# Mutating a nanobody against a bacterial NIPSNAP protein

The target was a bacterial NIPSNAP domain-containing protein: MILVRDVFQLKFGKAKEAKALVKEVVAIQRKLGFASPRLLTDLTGPYYTFVMELTFQNLAEFEKALKEIMGNPEFGQWYQKMIPLVDSGRREVYTVVE

The starting binder was a nanobody (VHH): EVQLVESGGGVVQPGGSLRLSCAASGFTSDILFMYWYRQAAGIERELIASIFRDGSTYYVDSVKGRFTISRDNSENTMYLQMNSLRAEDTGLYYCAAETWLQLLFGFPFHPYWGQGTLVTVSS

Folding the sequences together gives this model.
Amino acid sequence: MILVRDVFQLKFGKAKEAKALVKEVVAIQRKLGFASPRLLTDLTGPYYTFVMELTFQNLAEFEKALKEIMGNPEFGQWYQKMIPLVDSGRREVYTVVE
Amino acid sequence: EVQLVESGGGVVQPGGSLRLSCAASGFTSDILFMYWYRQAAGIERELIASIFRDGSTYYVDSVKGRFTISRDNSENTMYLQMNSLRAEDTGLYYCAAETWLQLLFGFPFHPYWGQGTLVTVSS
């Protein structure tokens, strides 16, 4: 099992707008049959941090899921709306220890 | 080597038009998103328009109705038709692109960048 964690640094003052847009991508993921992501914001550390976490059986299942969401026109529209709200981002992938 | 090369910048009068081009070369992965950014002196780069591989587009309010982004997937070239230009449109215009591999391997929102083409709107 793997954990995929996407960490976004939002632009100053854009957190409310970004959170509203995240609901759109979660709805797209649900339409495609994916589990709901865990959503986190900074309690401490850098301000304007937004985190999305999902688990997958393995990298192959993650790649398959990503290909399916990239084929969805609503995803393309969502992604383009998010660009002006995000300062930077990174993805971390972990193996889950039993 | 991955390259994005902008062209078509120049000096134009207010109310005039310019067409910018961005040629992409050396990419081994599908280019999913292409962008135009603008940078005025002393200000951070700002996104002004984007286009997804399916042809869908996004514009910021300040250029909506005046600028048109388009893309020729067969030549990996993007265009920006800029009409009704204003003094405020003066700046460096950057092309940017994001690929399938970047989205797969965890570098979202980190596009490849061109070097910029200068647009000056003045009398």

The site spanned a largely helical stretch of the target, from Phe62 to Pro84, and neighboring strands carrying Phe8 and Asp87 through Arg91. It offered greasy side chains such as Leu66, Met70 and Ile83, alongside hydrogen-bond partners such as Tyr79, Gln80 and the strand backbone.

All structures and binding changes here were computed, with nothing measured at the bench. Residues are numbered sequentially along each chain, without an antibody numbering scheme. Every mutation was in the binder, and each design was compared with the baseline, the best design up to that point.

## Design 1: Y58R

Y58R, in CDR2, increased predicted affinity and became the baseline. The tyrosine had rested against the target's Gln80, Lys81 and Pro84, while arginine kept only Gln80 and Lys81. A flexible, polar side chain may suit this polar patch, although the contacts alone did not explain the gain.

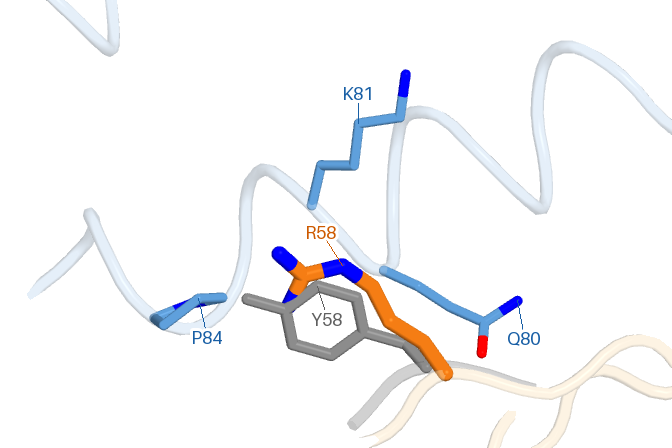
Y58R beside target Gln80, Lys81 and Pro84, with the old side chain gray, the new one orange and target residues blue. Throughout, dashed lines are the polar contacts of just the one model drawn; the text goes by what most predictions agree on, which may be fewer bonds.

## Design 2: W100F

W100F, in CDR3, left predicted affinity essentially unchanged, so tryptophan stayed. Phenylalanine preserved contact with the target's Leu66, Lys67 and Met70 and added Glu63, while binder Phe107 reached target Arg91. Either aromatic ring seemed able to cover this surface.

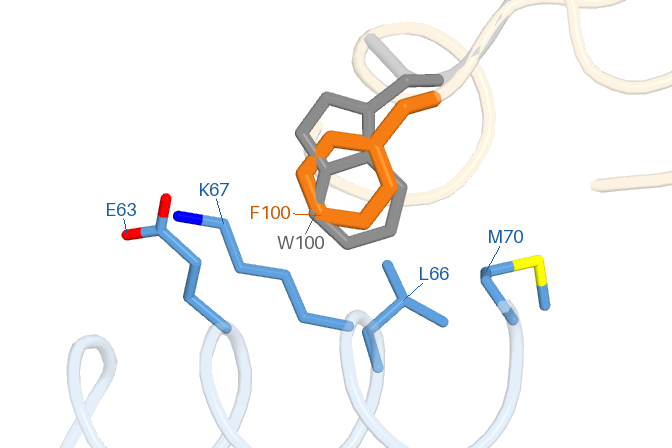
W100F with target Glu63, Leu66, Lys67 and Met70.

## Design 3: F33Y, S50N, S56D and R58Y

Together, F33Y, S50N, S56D and R58Y were computed to be strongly unfavorable, and the binder could not be placed reliably. All four original residues had touched target Gln80, both serines through hydrogen bonds. Disturbing that cluster was a plausible cause, but this design could not single out a mutation.

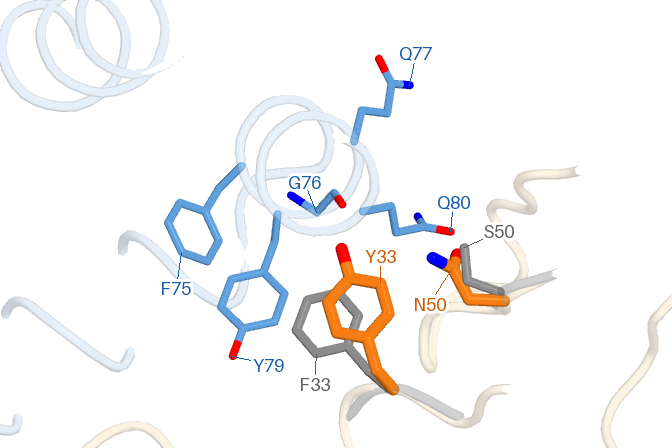
F33Y and S50N laid onto the earlier pose, near target Gly76, Tyr79 and Gln80.

## Design 4: P108A

Predicted affinity increased with P108A, which was carried forward. This CDR3 proline had only grazed the target's Phe8, Tyr79 and Gly89 through Arg91, and alanine merely brushed Tyr79 and Gly89. Nearby, however, binder His110 gained a hydrogen bond to the target's Gly89 backbone. Removing proline's rigid ring may have let the loop settle against the strand.

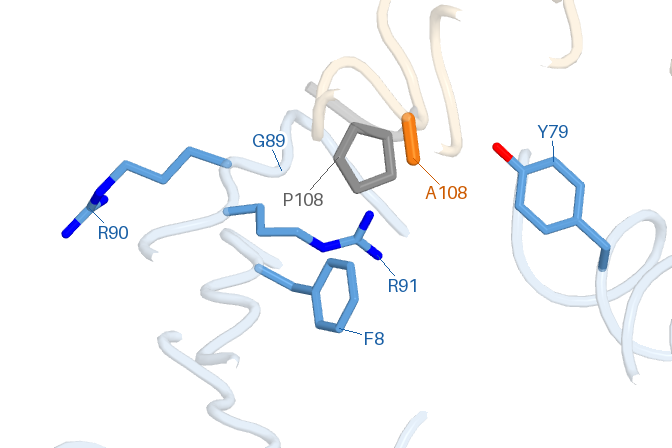
P108A near target Phe8, Tyr79 and Gly89 through Arg91.

## Design 5: L32F, S56L, T57L and A108I

Combining L32F, S56L, T57L and A108I sharply decreased predicted affinity. Binder Phe32 still met target Met70, and Leu57 made no lasting contact. Leu56 gave up serine's hydroxyl but reached target Pro73, Gly76 and Gln77, with a backbone hydrogen bond to Gln80.

Binder Ile108 pressed against target Asp6, Phe8 and Gly89. New backbone bonds formed along the strand, while those from binder Leu104 to Arg91 and His110 to Gly89 disappeared. The added contact apparently did not repay the rearrangement, and the baseline stood.

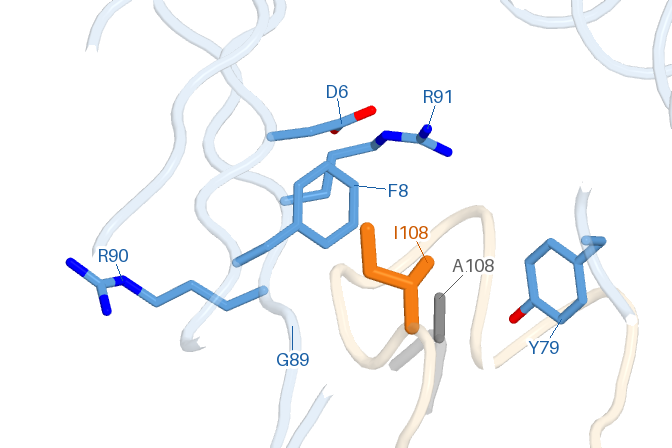
A108I with target Asp6, Phe8, Gly89 and Arg91.

## Design 6: F33Y

On its own, F33Y was computed to be highly unfavorable, leaving no dependable binding arrangement. In CDR1, Phe33 had lain against the target's Gly76, Tyr79 and Gln80. Tyrosine adds only a hydroxyl, so this snug spot probably lacked room or a partner for it. This mutation could have been enough to account for design 3.

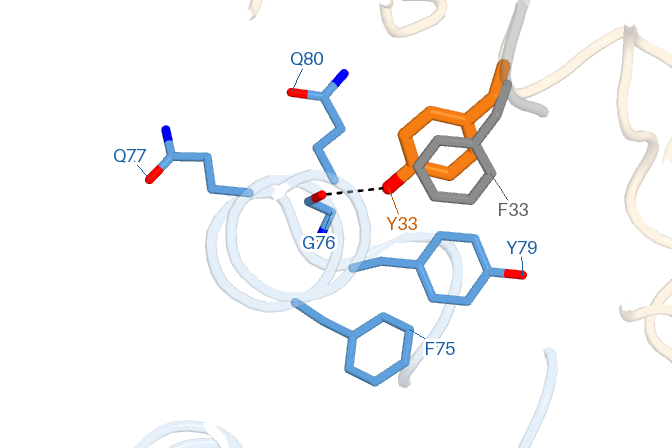
F33Y beside target Phe75, Gly76, Tyr79 and Gln80.

## Design 7: R53F, L103N, F109A and H110N

A large decrease in predicted affinity followed R53F, L103N, F109A and H110N. Binder Phe109 had nestled among the target's Phe8, Tyr79, Met82, Ile83 and Val86, whereas alanine only skimmed Gly89. Asn103 traded leucine's packing against target Met70 and Tyr79 for a hydrogen bond to Tyr79. Asn110 lost histidine's hold on the strand, and position 53 remained peripheral. Lost hydrophobic contact was a likely contributor, though the mutations were not separated.

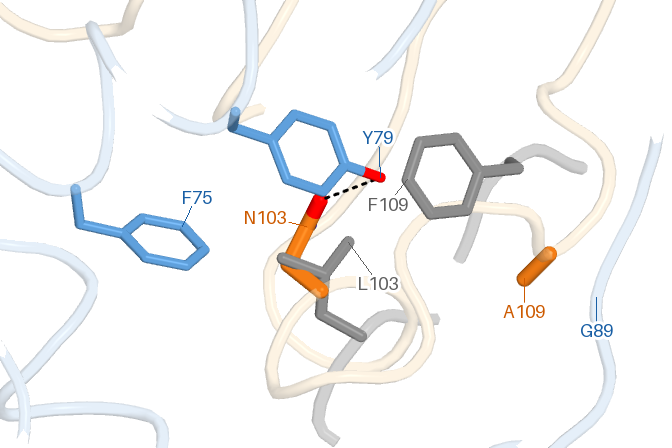
F109A and L103N near target Phe75, Tyr79 and Gly89, with the old binder laid onto the new pose.

## Design 8: S50D

S50D decreased predicted affinity steeply, and no trustworthy complex emerged. The CDR2 serine had sat against target Gln80 and hydrogen-bonded to it. Aspartate is larger and charged, and may have been costly to bury there.

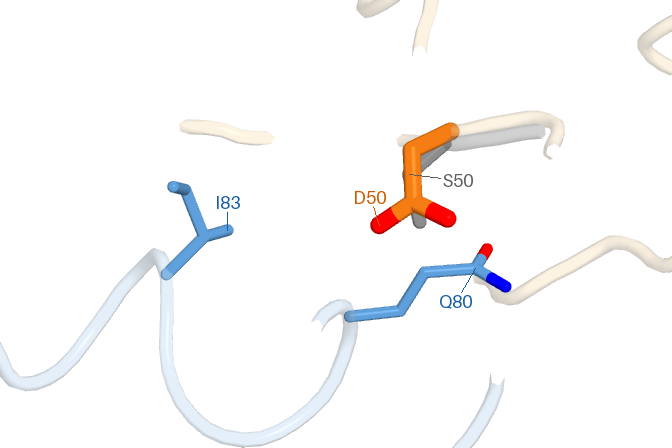
S50D laid onto the earlier pose, beside target Gln80 and Ile83.

## Design 9: L103F

L103F was computed to be favorable and joined the baseline. Like leucine, the CDR3 phenylalanine touched the target's Met70 and Tyr79 and made a backbone hydrogen bond to Arg91, although binder Leu104 lost its own bond to Arg91. The broader ring may have filled the same space better, since methionine and tyrosine both pair well with aromatics.

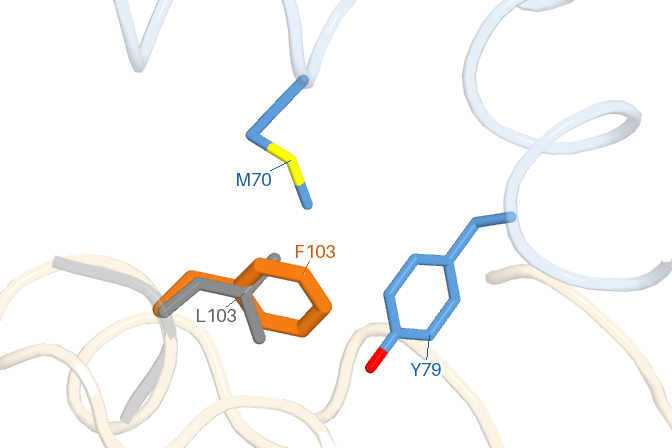
L103F with target Met70 and Tyr79.

## Design 10: L32Y, F52Y, R53I and F105R

With L32Y, F52Y, R53I and F105R, predicted affinity increased, and all four were kept. In CDR2, Tyr52 retained contact with target Gly76 and added hydrogen bonds to the backbone of Met70 and Asn72. Binder Tyr32 stayed on Met70, while Ile53 and Arg105 had no stable target partner.

Elsewhere, binder Phe33 reached target Phe75, Trp100 reached Glu63, and Leu104 recovered its bond to Arg91. The new hydroxyl at position 52 was an appealing explanation, but the gain belonged to the group.

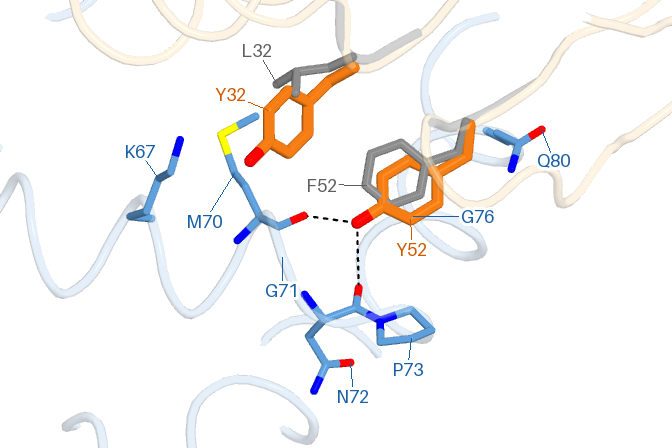
F52Y and L32Y near target Met70, Asn72 and Gly76.

## Design 11: F103L

The reversal F103L decreased predicted affinity and was dropped. Leucine kept the same target partners, Met70, Tyr79 and Arg91, but surrounding contacts shifted, and binder Arg58 and Phe109 lost backbone hydrogen bonds to target Gln80 and Tyr79, respectively. Phenylalanine had now been preferred in two backgrounds.

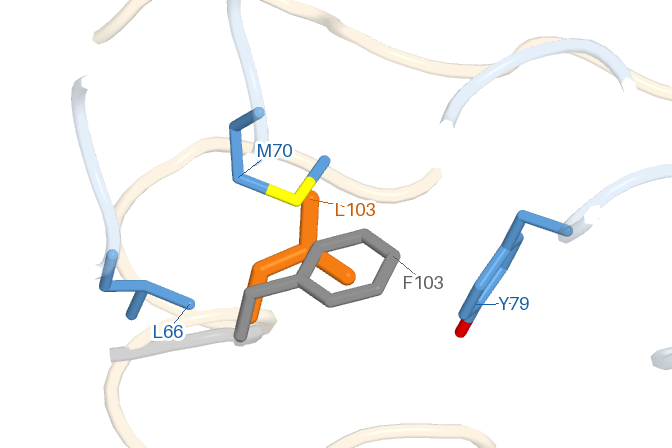
F103L beside target Leu66, Met70 and Tyr79.

## Design 12: A108K

A108K was computed to be unfavorable, so alanine remained. Lysine made only glancing contact with target Gly89. Binder His110 lost its contacts with target Ser88 and Gly89, and Arg58 lost its bond to Gln80. As in design 4, a small residue here seemed to help indirectly, through the shape of the loop.

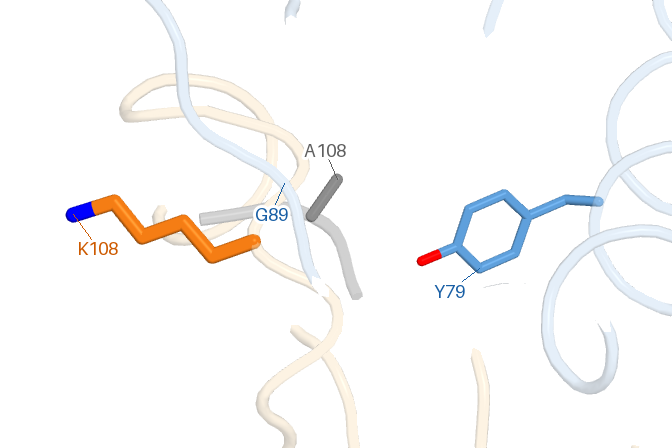
A108K near target Tyr79 and Gly89.

## Design 13: Y52S

Predicted affinity decreased greatly with Y52S, and the binder's placement became uncertain. Serine has a hydroxyl too, but was probably too short to reach the target's Met70 and Asn72 backbone or to replace the ring over Gly76.

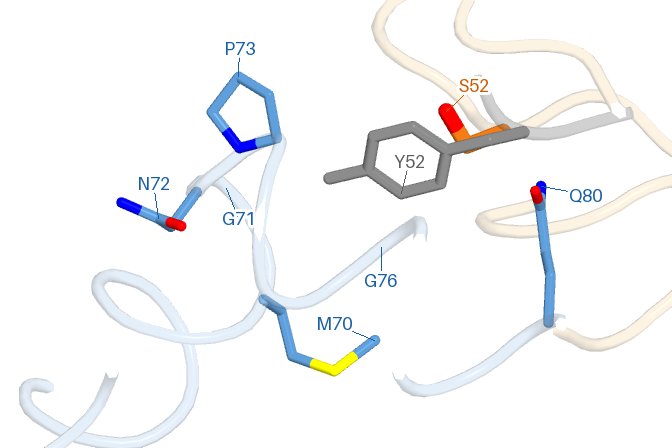
Y52S with target Met70, Asn72 and Gly76.

## Design 14: F33T, Y35F, S50R and G106W

The set F33T, Y35F, S50R and G106W was computed to be very unfavorable and gave no convincing pose. It removed the binder's Phe33 ring from the target helix, took the hydroxyl from Tyr35 beside target Ile83, and added bulk where serine had met Gln80 and glycine had skirted the strand. Lost packing or crowding could each have contributed.

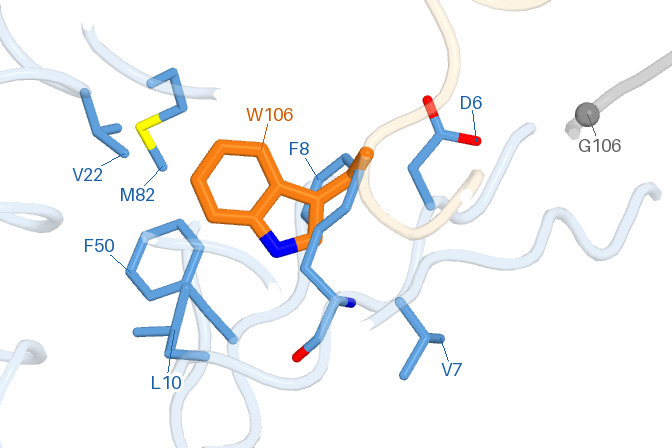
G106W laid onto the earlier pose, among target residues including Asp6, Phe8 and Met82.

## Design 15: D30Q, S50L, A108F and F109V

D30Q, S50L, A108F and F109V together caused a large decrease in predicted affinity. Binder Phe108 took over the hydrophobic patch around target Phe8, Tyr79 and Met82, leaving Val109 at the edge of Gly89. Leu50 still touched target Gln80 but lost the hydrogen bond, and position 30 stayed out of contact. Filling the patch from a neighboring position was not enough to rescue this combination.

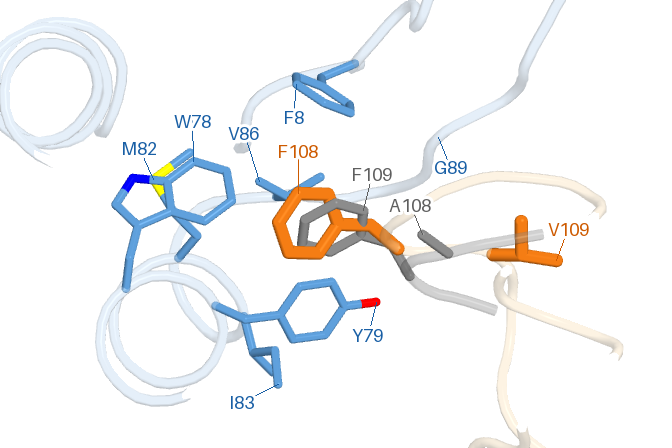
A108F and F109V with target Phe8, Tyr79, Met82, Ile83 and Val86.

## Design 16: F33Y, E98F, G106M and F109W

The design carrying F33Y, E98F, G106M and F109W was computed to be strongly unfavorable, and it docked differently. Binder Tyr33 moved to target Lys67, Met70 and Gly71, and Phe98 met Met70 in place of glutamate's hydrogen bond to Tyr79. Binder Met106 spread over the strands, while Trp109 left the Phe8 patch for Met70 and Phe75, still touching Tyr79. With the whole pose changed, individual effects could not be separated.

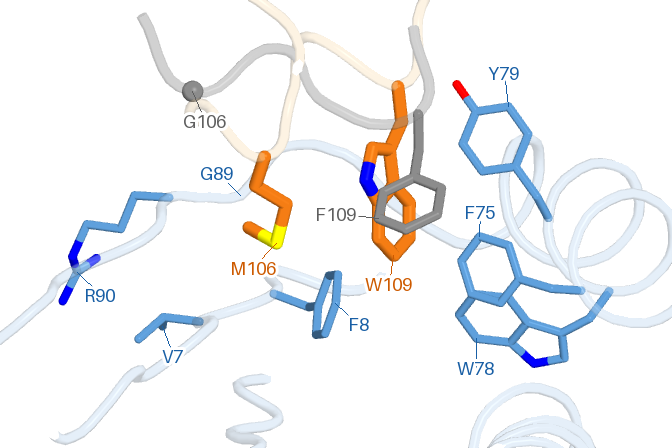
F109W and G106M near target Phe8, Phe75, Tyr79 and Gly89, with the old binder laid onto the new pose.

## Design 17: R58Y

Restoring tyrosine through R58Y sharply decreased predicted affinity. The ring regained target Pro84 but lost the backbone hydrogen bond that Arg58 had by then formed with Gln80. Binder Ser50, Phe109 and His110 also lost some packing, though Ser50 gained a backbone bond to Gln80. The direction agreed with design 1, but these modest shifts did not fully explain the size.

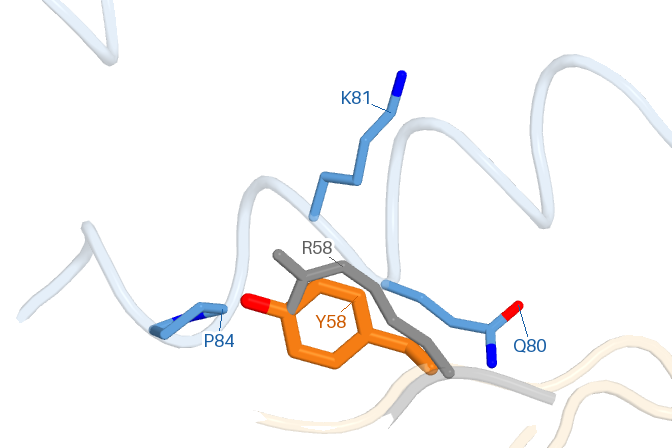
R58Y beside target Gln80, Lys81 and Pro84.

## Design 18: F33Y

On the updated baseline, F33Y was again computed to be highly unfavorable. Tyrosine hydrogen-bonded to the target's Met70 backbone and kept Gly76, but left Phe75, Tyr79 and Gln80 as the binder shifted. Binder Tyr52 lost its own bond to Met70. Satisfying the extra hydroxyl apparently came at the expense of the surrounding fit.

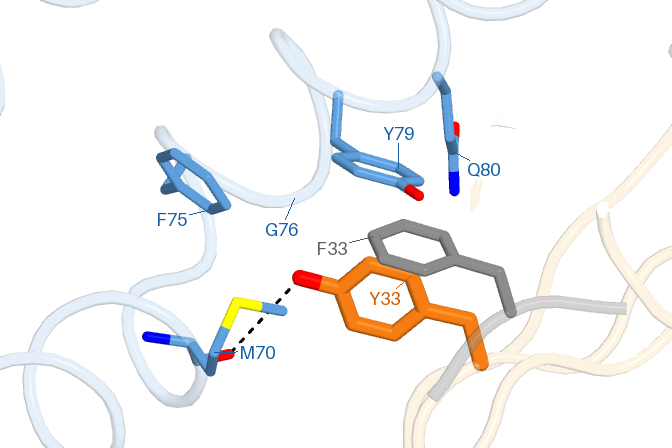
F33Y with target Met70, Phe75, Gly76, Tyr79 and Gln80.

## The final design

Design 10 was the best overall, with predicted affinity far above the start and a confidently modelled interface. It carried L32Y, F52Y, R53I, Y58R, L103F, F105R and P108A.

Its sequence was: EVQLVESGGGVVQPGGSLRLSCAASGFTSDIYFMYWYRQAAGIERELIASIYIDGSTRYVDSVKGRFTISRDNSENTMYLQMNSLRAEDTGLYYCAAETWLQFLRGFAFHPYWGQGTLVTVSS

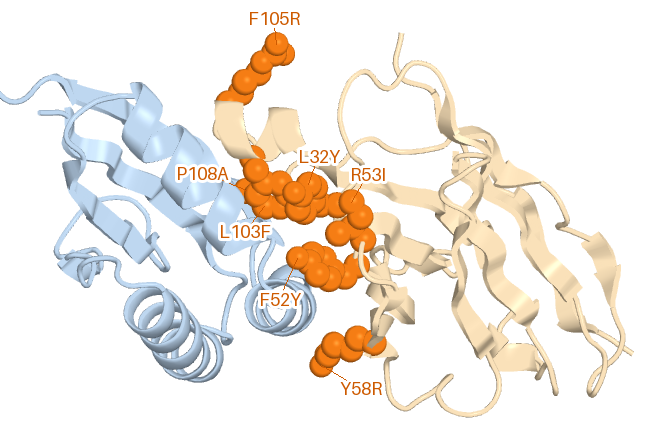
The final complex, with the target pale blue, the binder pale orange and side chains that differ from the start as orange spheres.

## What this target wants from a binder

The predictions favored aromatic cover over the target's hydrophobic surface. That meant binder Phe33 against Gly76 and Tyr79, phenylalanine over leucine at 103 against Met70 and Tyr79, and either tryptophan or phenylalanine at 100 beside Leu66. Binder Phe109 filled the patch around target Phe8 and Met82, though it was only ever changed alongside other residues.

Around that core, they favored well-placed polar groups: binder Ser50, Ser56 and Arg58 at target Gln80, Tyr52 reaching the Met70 and Asn72 backbone, and Glu98 at Tyr79. Ser56 and Glu98 were not tested alone. A small alanine was preferred at 108, perhaps helping binder His110 meet the strand.

The changes to avoid, by these predictions, were an extra hydroxyl at 33, aspartate at 50, a short serine at 52, tyrosine at 58, and proline or lysine at 108. Every design that enlarged Ser50 fared much worse, and new contacts offered little when established ones were displaced to make them.